The target was nitrate reductase from Bradyrhizobium, possibly a single domain of it.

Target sequence: MRRRVQRTGYPQAVQELKLQTQKLLGLSDDVTVSVSELTCREPGCPDVETVVAILRDGEKPTIARIHKSIPDVTLDELKAAFDLRPRT

Starting binder: HLPYYSNSFYLPDFGIDVDLEQSLDGENLYVYAESGKRELDMYWDVKKKSLTTRAKYISKFFFEVLLGKEPSKKDFNKMVKEIKKALIKIKAMQ

Predicted complex (target, then binder):
């Protein structure tokens, strides 16, 4: 098992994405937003992916996936991942 | 005093190495997980969530995101049980 050192700047970026998601979706304070980064070193999968999940008791998670590291995610990409961008 | 409470463990039935780090106030959880060539760093606010709920959220997330498959009810409940045991150990450190 490999112990990870918490990466500089990630807590702030995570908090920003969490707050943006709460605002975009009108979420109350009791709804959990999880911000995660998935790294894959296999051929055929994205090298890095940000996963933003909306977690509610007794419900399936709503999940948005963005093929970027957490600090690199833009607001437009977040909107698109939740299908909130204007189509025109 | 440590800045966080931590527990590291292995889920042998699923091939996942896990490191849980909880903030001193108990309100934030950082989850590191590794399975094969995939690594997951999960950040979330666990304020007001029971240990059972936390274990269920982590388990669902591990199957959906890390393993990429829907679990049987038996496999899901098995994972929840193991993660909950680890969360109980962290709470006992407080």

All structures and binding outcomes described here were computed predictions, not measurements.

## Glutamine at 21

With glutamine in place of the binder's Glu21, predicted affinity went up. The glutamate had formed a salt bridge with target Arg3, whereas the amide hydrogen-bonded to Gln6 and the Arg4 backbone in the same loop. Binder Asp19 and Tyr30 also gained contacts with that arginine. An amide can donate hydrogen bonds as well as accept them, which may have suited this loop. The mutant became the incumbent.

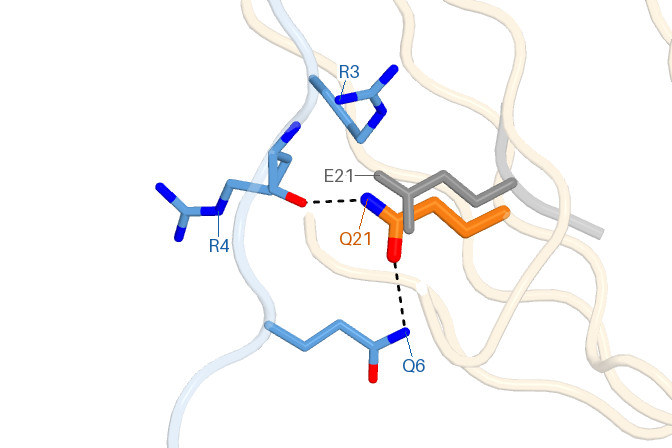
Glutamine (orange) in place of Glu21 (gray), with target Arg3, Arg4 and Gln6 in blue. Throughout, dashed lines are the polar contacts of just the one model drawn; the text follows the consensus of the predictions, so the two can differ.

## Glutamate at 32

The mutant with glutamate in place of Tyr32 showed decreased computed affinity. The ring had rested against target Met1 and Arg4, but the carboxylate only grazed that loop, and binder Asp19 and Gln21 lost their hydrogen bonds to its backbone. Even beside several arginines, a broad packing surface apparently mattered more than negative charge.

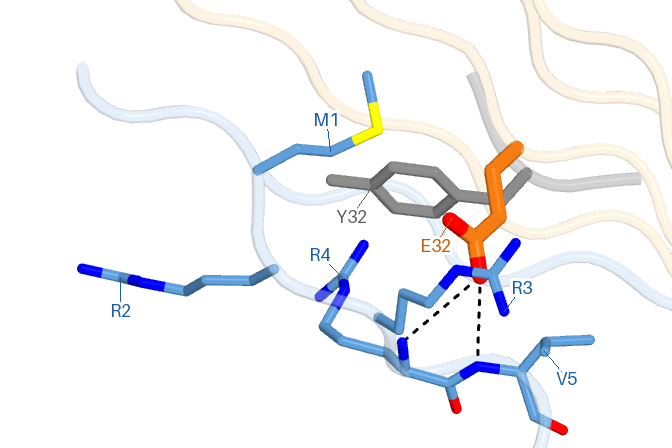
Glutamate in place of Tyr32, with target Met1 through Val5.

## Phenylalanine at 46

In silico, phenylalanine in place of Val46 improved affinity over the incumbent. Neither residue made a lasting target contact from this binder loop, so any effect was probably indirect. Elsewhere, binder Ser8 and Leu40 gained packing against target Met1 and Leu38, respectively. The substitution was carried forward.

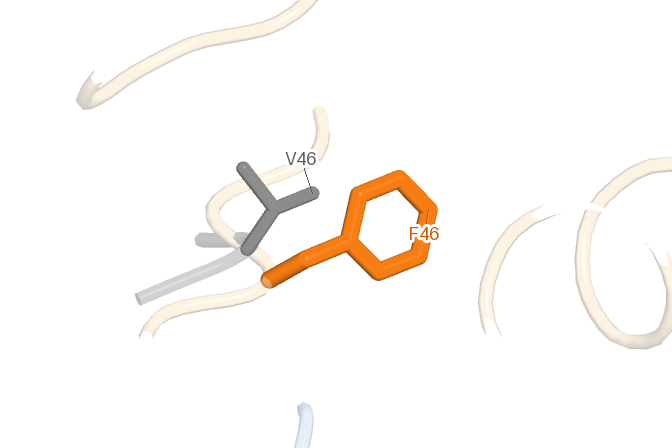
Phenylalanine in place of Val46, with no target residue near enough to draw.

## Leucine at 39

Leucine in place of Glu39 seemed to hurt predicted binding severely. From the binder's fourth strand, the glutamate had formed salt bridges with target Arg4 and Arg41 and paired with the backbone of target Thr39. The mutant could not be placed reliably on the target, leaving no contacts to explain the loss.

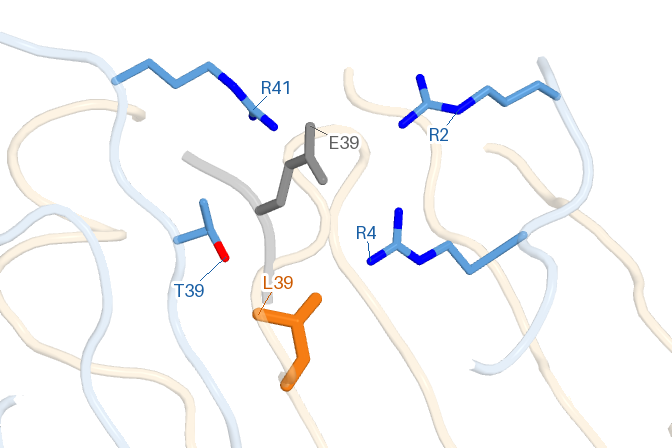
Leucine in place of Glu39, overlaid on the earlier pose, with target Arg2, Arg4, Thr39 and Arg41.

## Phenylalanine at 32

Phenylalanine in place of Tyr32 gave a binder predicted to be as effective as the incumbent. Both rings lay against target Arg4, suggesting that the aromatic face supplied the useful contact and the hydroxyl was dispensable. The incumbent kept its tyrosine.

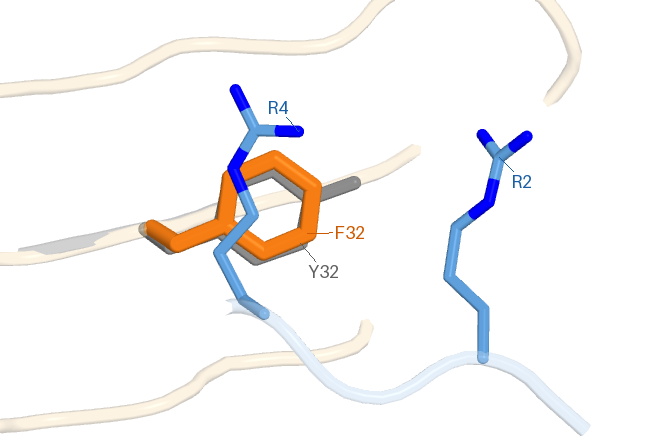
Phenylalanine in place of Tyr32, with target Arg2 and Arg4.

## Phenylalanine at 30, aspartate at 53

With phenylalanine in place of Tyr30 and aspartate in place of Thr53, modelled affinity held steady. The ring lost a hydrogen bond to target Arg4 but still covered that residue and Gln6. Binder Thr53 had only brushed target Asp57, and its replacement found no regular partner. Neither substitution was retained.

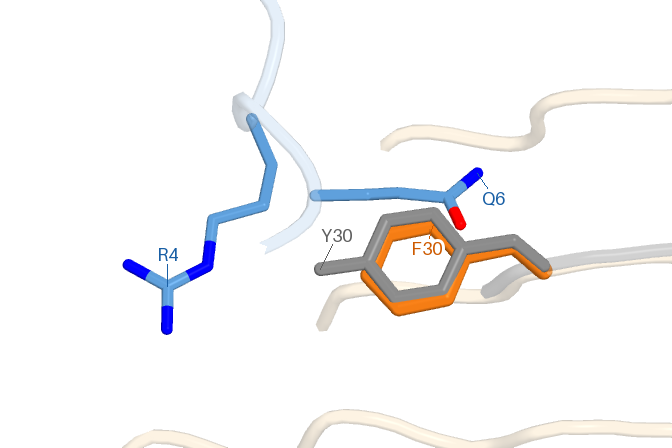
Phenylalanine in place of Tyr30, with target Arg4 and Gln6.

## Glutamate at 41

The mutant with glutamate in place of Asp41 maintained its predicted affinity. The longer acid preserved the salt bridges to target Arg4 and Arg7 and the backbone hydrogen bond to target Glu37, whose like charge remained close. The site evidently had room for an extra methylene, but aspartate stayed.

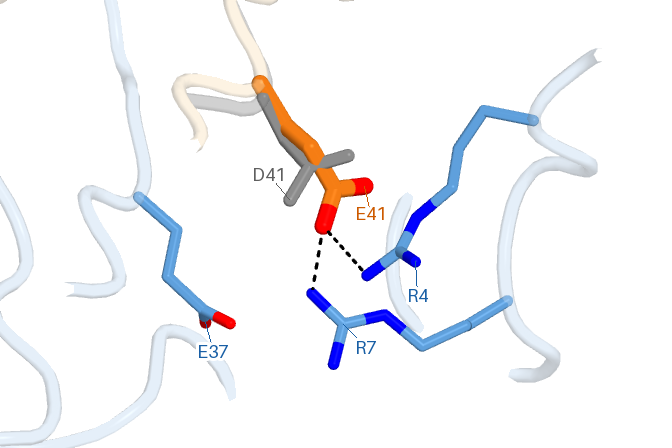
Glutamate in place of Asp41, with target Arg4, Arg7 and Glu37.

## Glutamine at 64

In silico, glutamine in place of Glu64 left affinity on par with the incumbent. Both side chains reached from the binder's helix to lie against target Ile63, a contact that requires no charge. The substitution was not adopted.

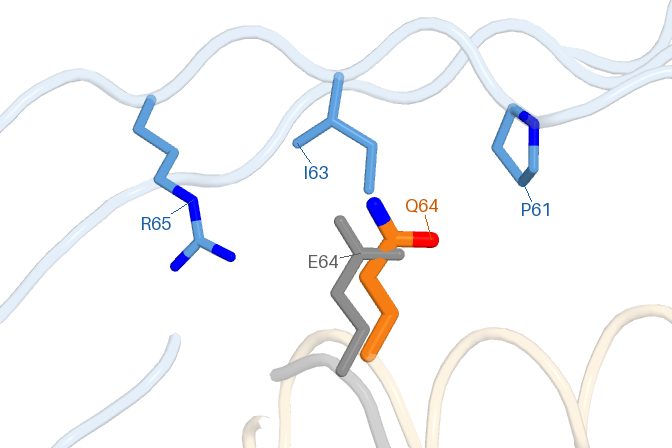
Glutamine in place of Glu64, with target Pro61, Ile63 and Arg65.

## Glutamate at 45

Glutamate in place of Asp45 seemed neutral for predicted binding. The aspartate's salt bridge with target Lys18 gave way to glancing contacts with target Gln15, Lys18 and Thr32, so that ion pair probably contributed little. The incumbent stood.

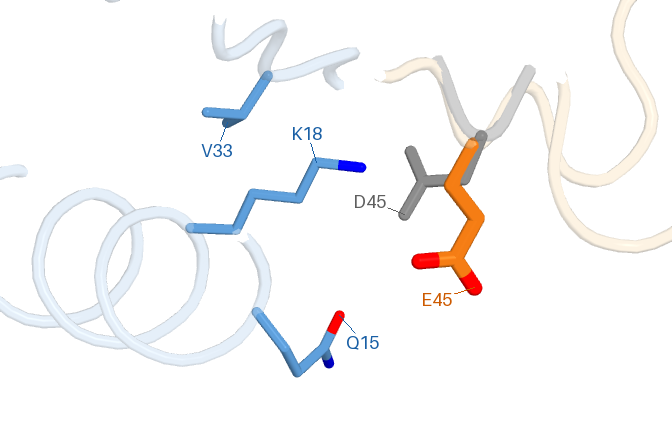
Glutamate in place of Asp45, with target Gln15, Lys18 and Val33.

## Arginine at 40

Arginine in place of Leu40 made a weaker predicted binder and was dropped. Both residues leaned on target Leu38, and the mutant even added a salt bridge between binder Glu34 and target Arg41. The contacts alone did not explain the decline, though placing a charge against a nonpolar partner may have carried a desolvation cost.

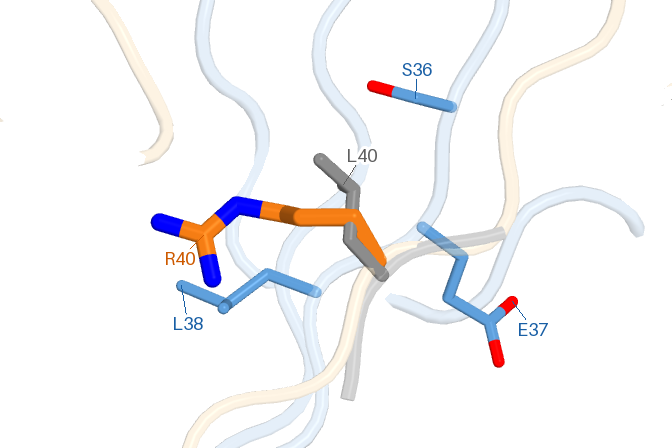
Arginine in place of Leu40, with target Ser36, Glu37 and Leu38.

## Proline at 41

With proline in place of Asp41, computed affinity went down sharply. A backbone hydrogen bond to target Glu37 survived, but the salt bridges to target Arg4 and Arg7 vanished, and binder Asp19 and Gln21 each lost a hydrogen bond to the same loop. Proline lacks both a charge and a backbone NH, so lost ion pairs and a strained strand may each have contributed. It was rejected.

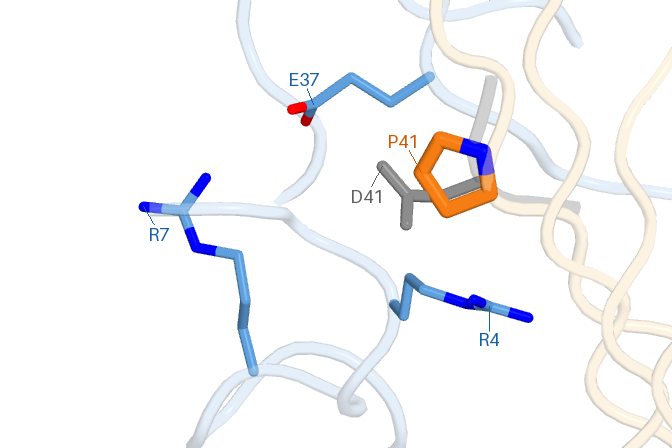
Proline in place of Asp41, with target Arg4, Arg7 and Glu37.

## Phenylalanine at 42

The mutant with phenylalanine in place of Met42 showed greatly decreased predicted affinity. Either side chain touched target Ser36, but the neighbouring binder Tyr43 lost its contact with target Tyr10. The rigid ring may have fitted poorly where flexible methionine could adapt, although the contacts changed little for so large a loss. Methionine remained.

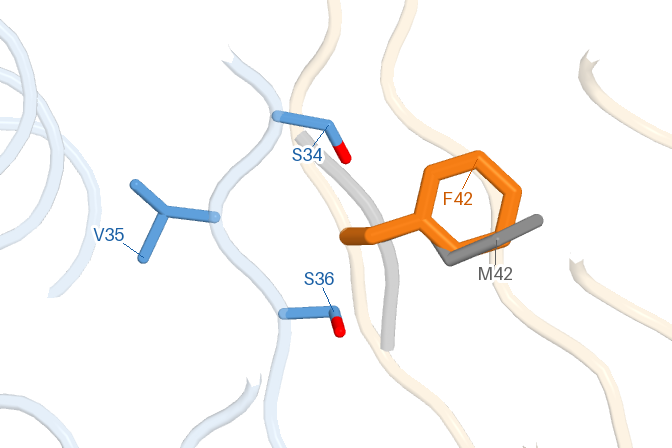
Phenylalanine in place of Met42, with target Ser34, Val35 and Ser36.

## Asparagine at 2

In silico, asparagine in place of Leu2 matched the incumbent's affinity. The leucine had rested on target Arg3, while asparagine made no persistent contact, implying that this packing near the binder's terminus was expendable. The change was not kept.

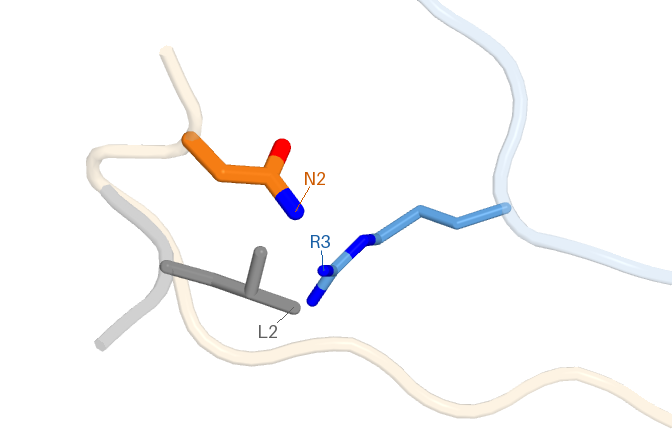
Asparagine in place of Leu2, with target Arg3.

## Lysine at 53, glutamine at 64

Lysine in place of Thr53, together with glutamine in place of Glu64, appeared neutral for modelled binding. The lysine turned a marginal contact with target Asp57 into a salt bridge, and the glutamine stayed against target Ile63. Since that glutamine had been neutral alone, the new ion pair apparently added little. The incumbent was unchanged.

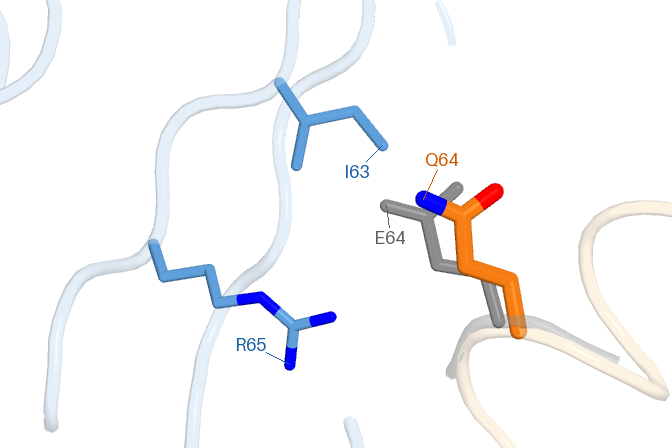
Glutamine in place of Glu64, with target Ile63 and Arg65.

## Leucine at 19, phenylalanine at 39

Leucine in place of Asp19 and phenylalanine in place of Glu39 yielded an equally effective binder by prediction. Position 19 exchanged contacts with target Arg3 and Arg4 for packing against Met1, and binder Gln21 lost its hydrogen bonds to that loop. The phenylalanine gave up both salt bridges but kept the backbone pairing with target Thr39 and lay against target Arg41. New packing may have offset the polar losses. Neither substitution went forward.

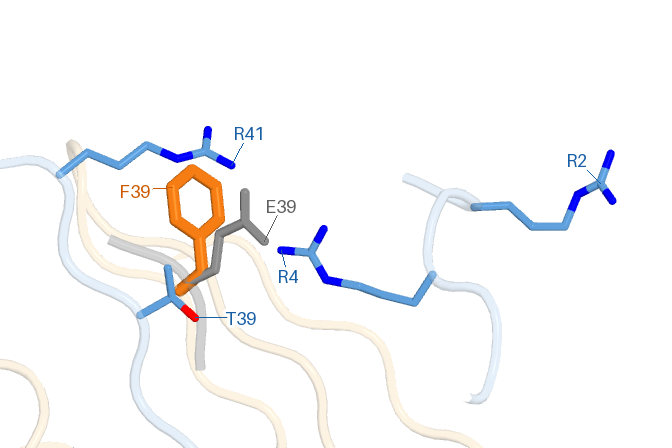
Phenylalanine in place of Glu39, with target Arg2, Arg4, Thr39 and Arg41.

## Leucine at 61, isoleucine at 65

With leucine in place of Phe61 and isoleucine in place of Val65, predicted affinity rose. Both helix positions faced the target's sheet. There the phenylalanine had touched Ser36, Val51 and Ala53, of which leucine kept only Ala53, while isoleucine retained valine's contacts with target Leu38 and Val51. Binder Glu64 gained a salt bridge to target Arg65. Redistributing nonpolar bulk may have seated the helix better, though neither substitution could be credited alone. The double mutant became the incumbent.

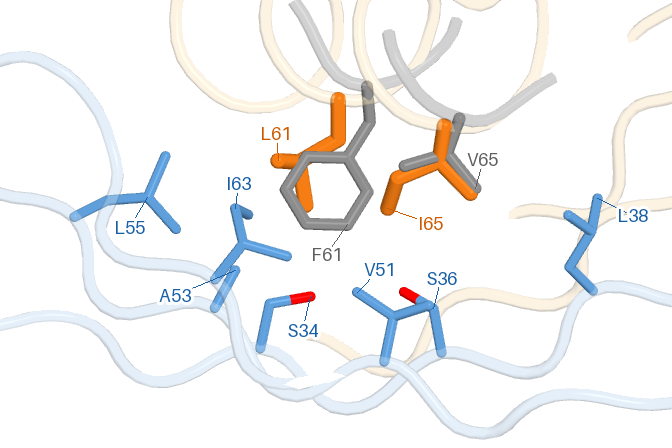
Leucine and isoleucine in place of Phe61 and Val65, with target residues including Ser36, Leu38, Val51 and Ala53.

## Phenylalanine at 44, histidine at 57

The mutant with phenylalanine in place of Trp44 and histidine in place of Tyr57 maintained its computed affinity. On the target, position 44 kept Ser34 but lost Thr32 and Leu55, while position 57 kept Leu55 and Arg56 but lost Thr32 and a hydrogen bond to the Asp57 backbone. Binder Phe46 and Leu61 picked up target Thr32 and Leu55, respectively, perhaps compensating for the smaller rings. The pair was not adopted.

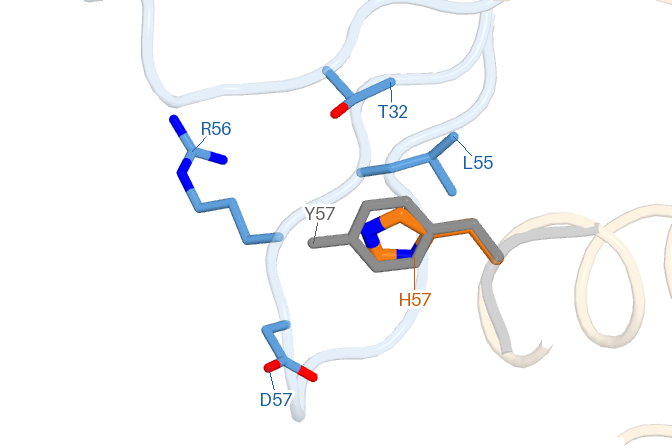
Histidine in place of Tyr57, with target Thr32, Leu55, Arg56 and Asp57.

## Methionine at 39

In silico, methionine in place of Glu39 gave affinity level with the incumbent, which stayed. The salt bridges disappeared, but methionine preserved the backbone pairing with target Thr39 and lay along that residue and Arg41. Charge therefore seemed unnecessary here. Leucine's poor showing in an earlier incumbent may instead have reflected its branched shape, although this remained uncertain.

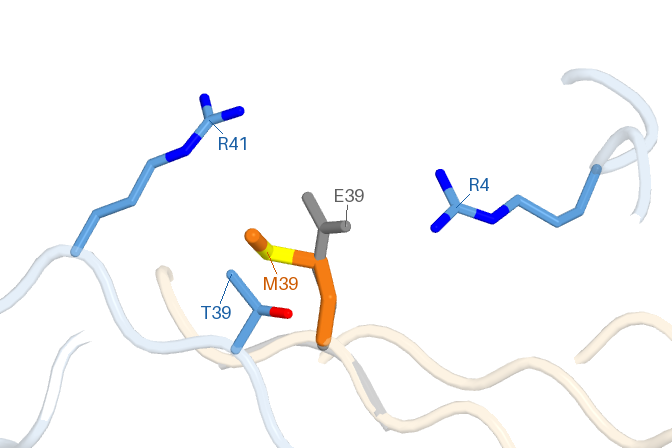
Methionine in place of Glu39, with target Arg4, Thr39 and Arg41.

## What the predictions favored

The best design carried Gln21, Phe46, Leu61 and Ile65, and its predicted binding was far better than that of the starting binder.

Final binder: HLPYYSNSFYLPDFGIDVDLQQSLDGENLYVYAESGKRELDMYWDFKKKSLTTRAKYISKLFFEILLGKEPSKKDFNKMVKEIKKALIKIKAMQ

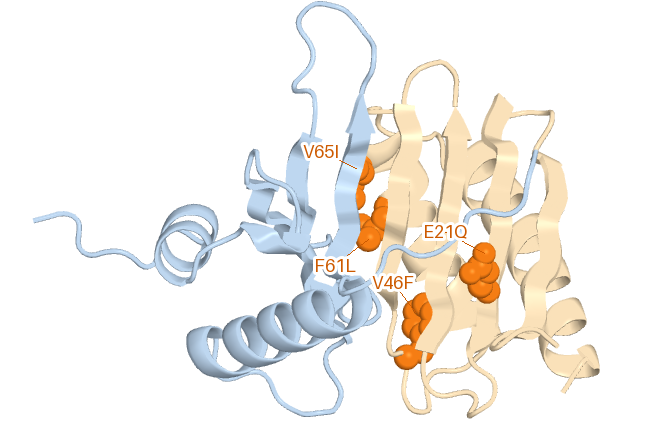
The final complex, with the target pale blue, the binder pale orange and the side chains that differ from the start as orange spheres.

The predictions favored a binder whose fourth strand paired, through the backbones of positions 39, 41 and 43, with target Thr39, Glu37 and Val35. Along that strand they preferred nonpolar leucine at 40, either acid at 41 and flexible methionine at 42. Position 39 accepted glutamate, methionine or, alongside Leu19, phenylalanine.

The target's arginine-rich amino-terminal loop was best met by an amide at binder position 21 and aromatic rings at 30 and 32, with either hydroxyl apparently optional. The target's sheet favored the aliphatic pair Leu61 and Ile65 on the binder's helix, and phenylalanine at binder position 46 helped without a stable contact of its own.

The substitutions to avoid, by these predictions, were glutamate at 32, arginine at 40 and especially leucine at 39, proline at 41 and phenylalanine at 42. Gaining or losing a salt bridge often made little difference, which suggested that side-chain fit and an undisturbed strand were better guides than charge pairing alone.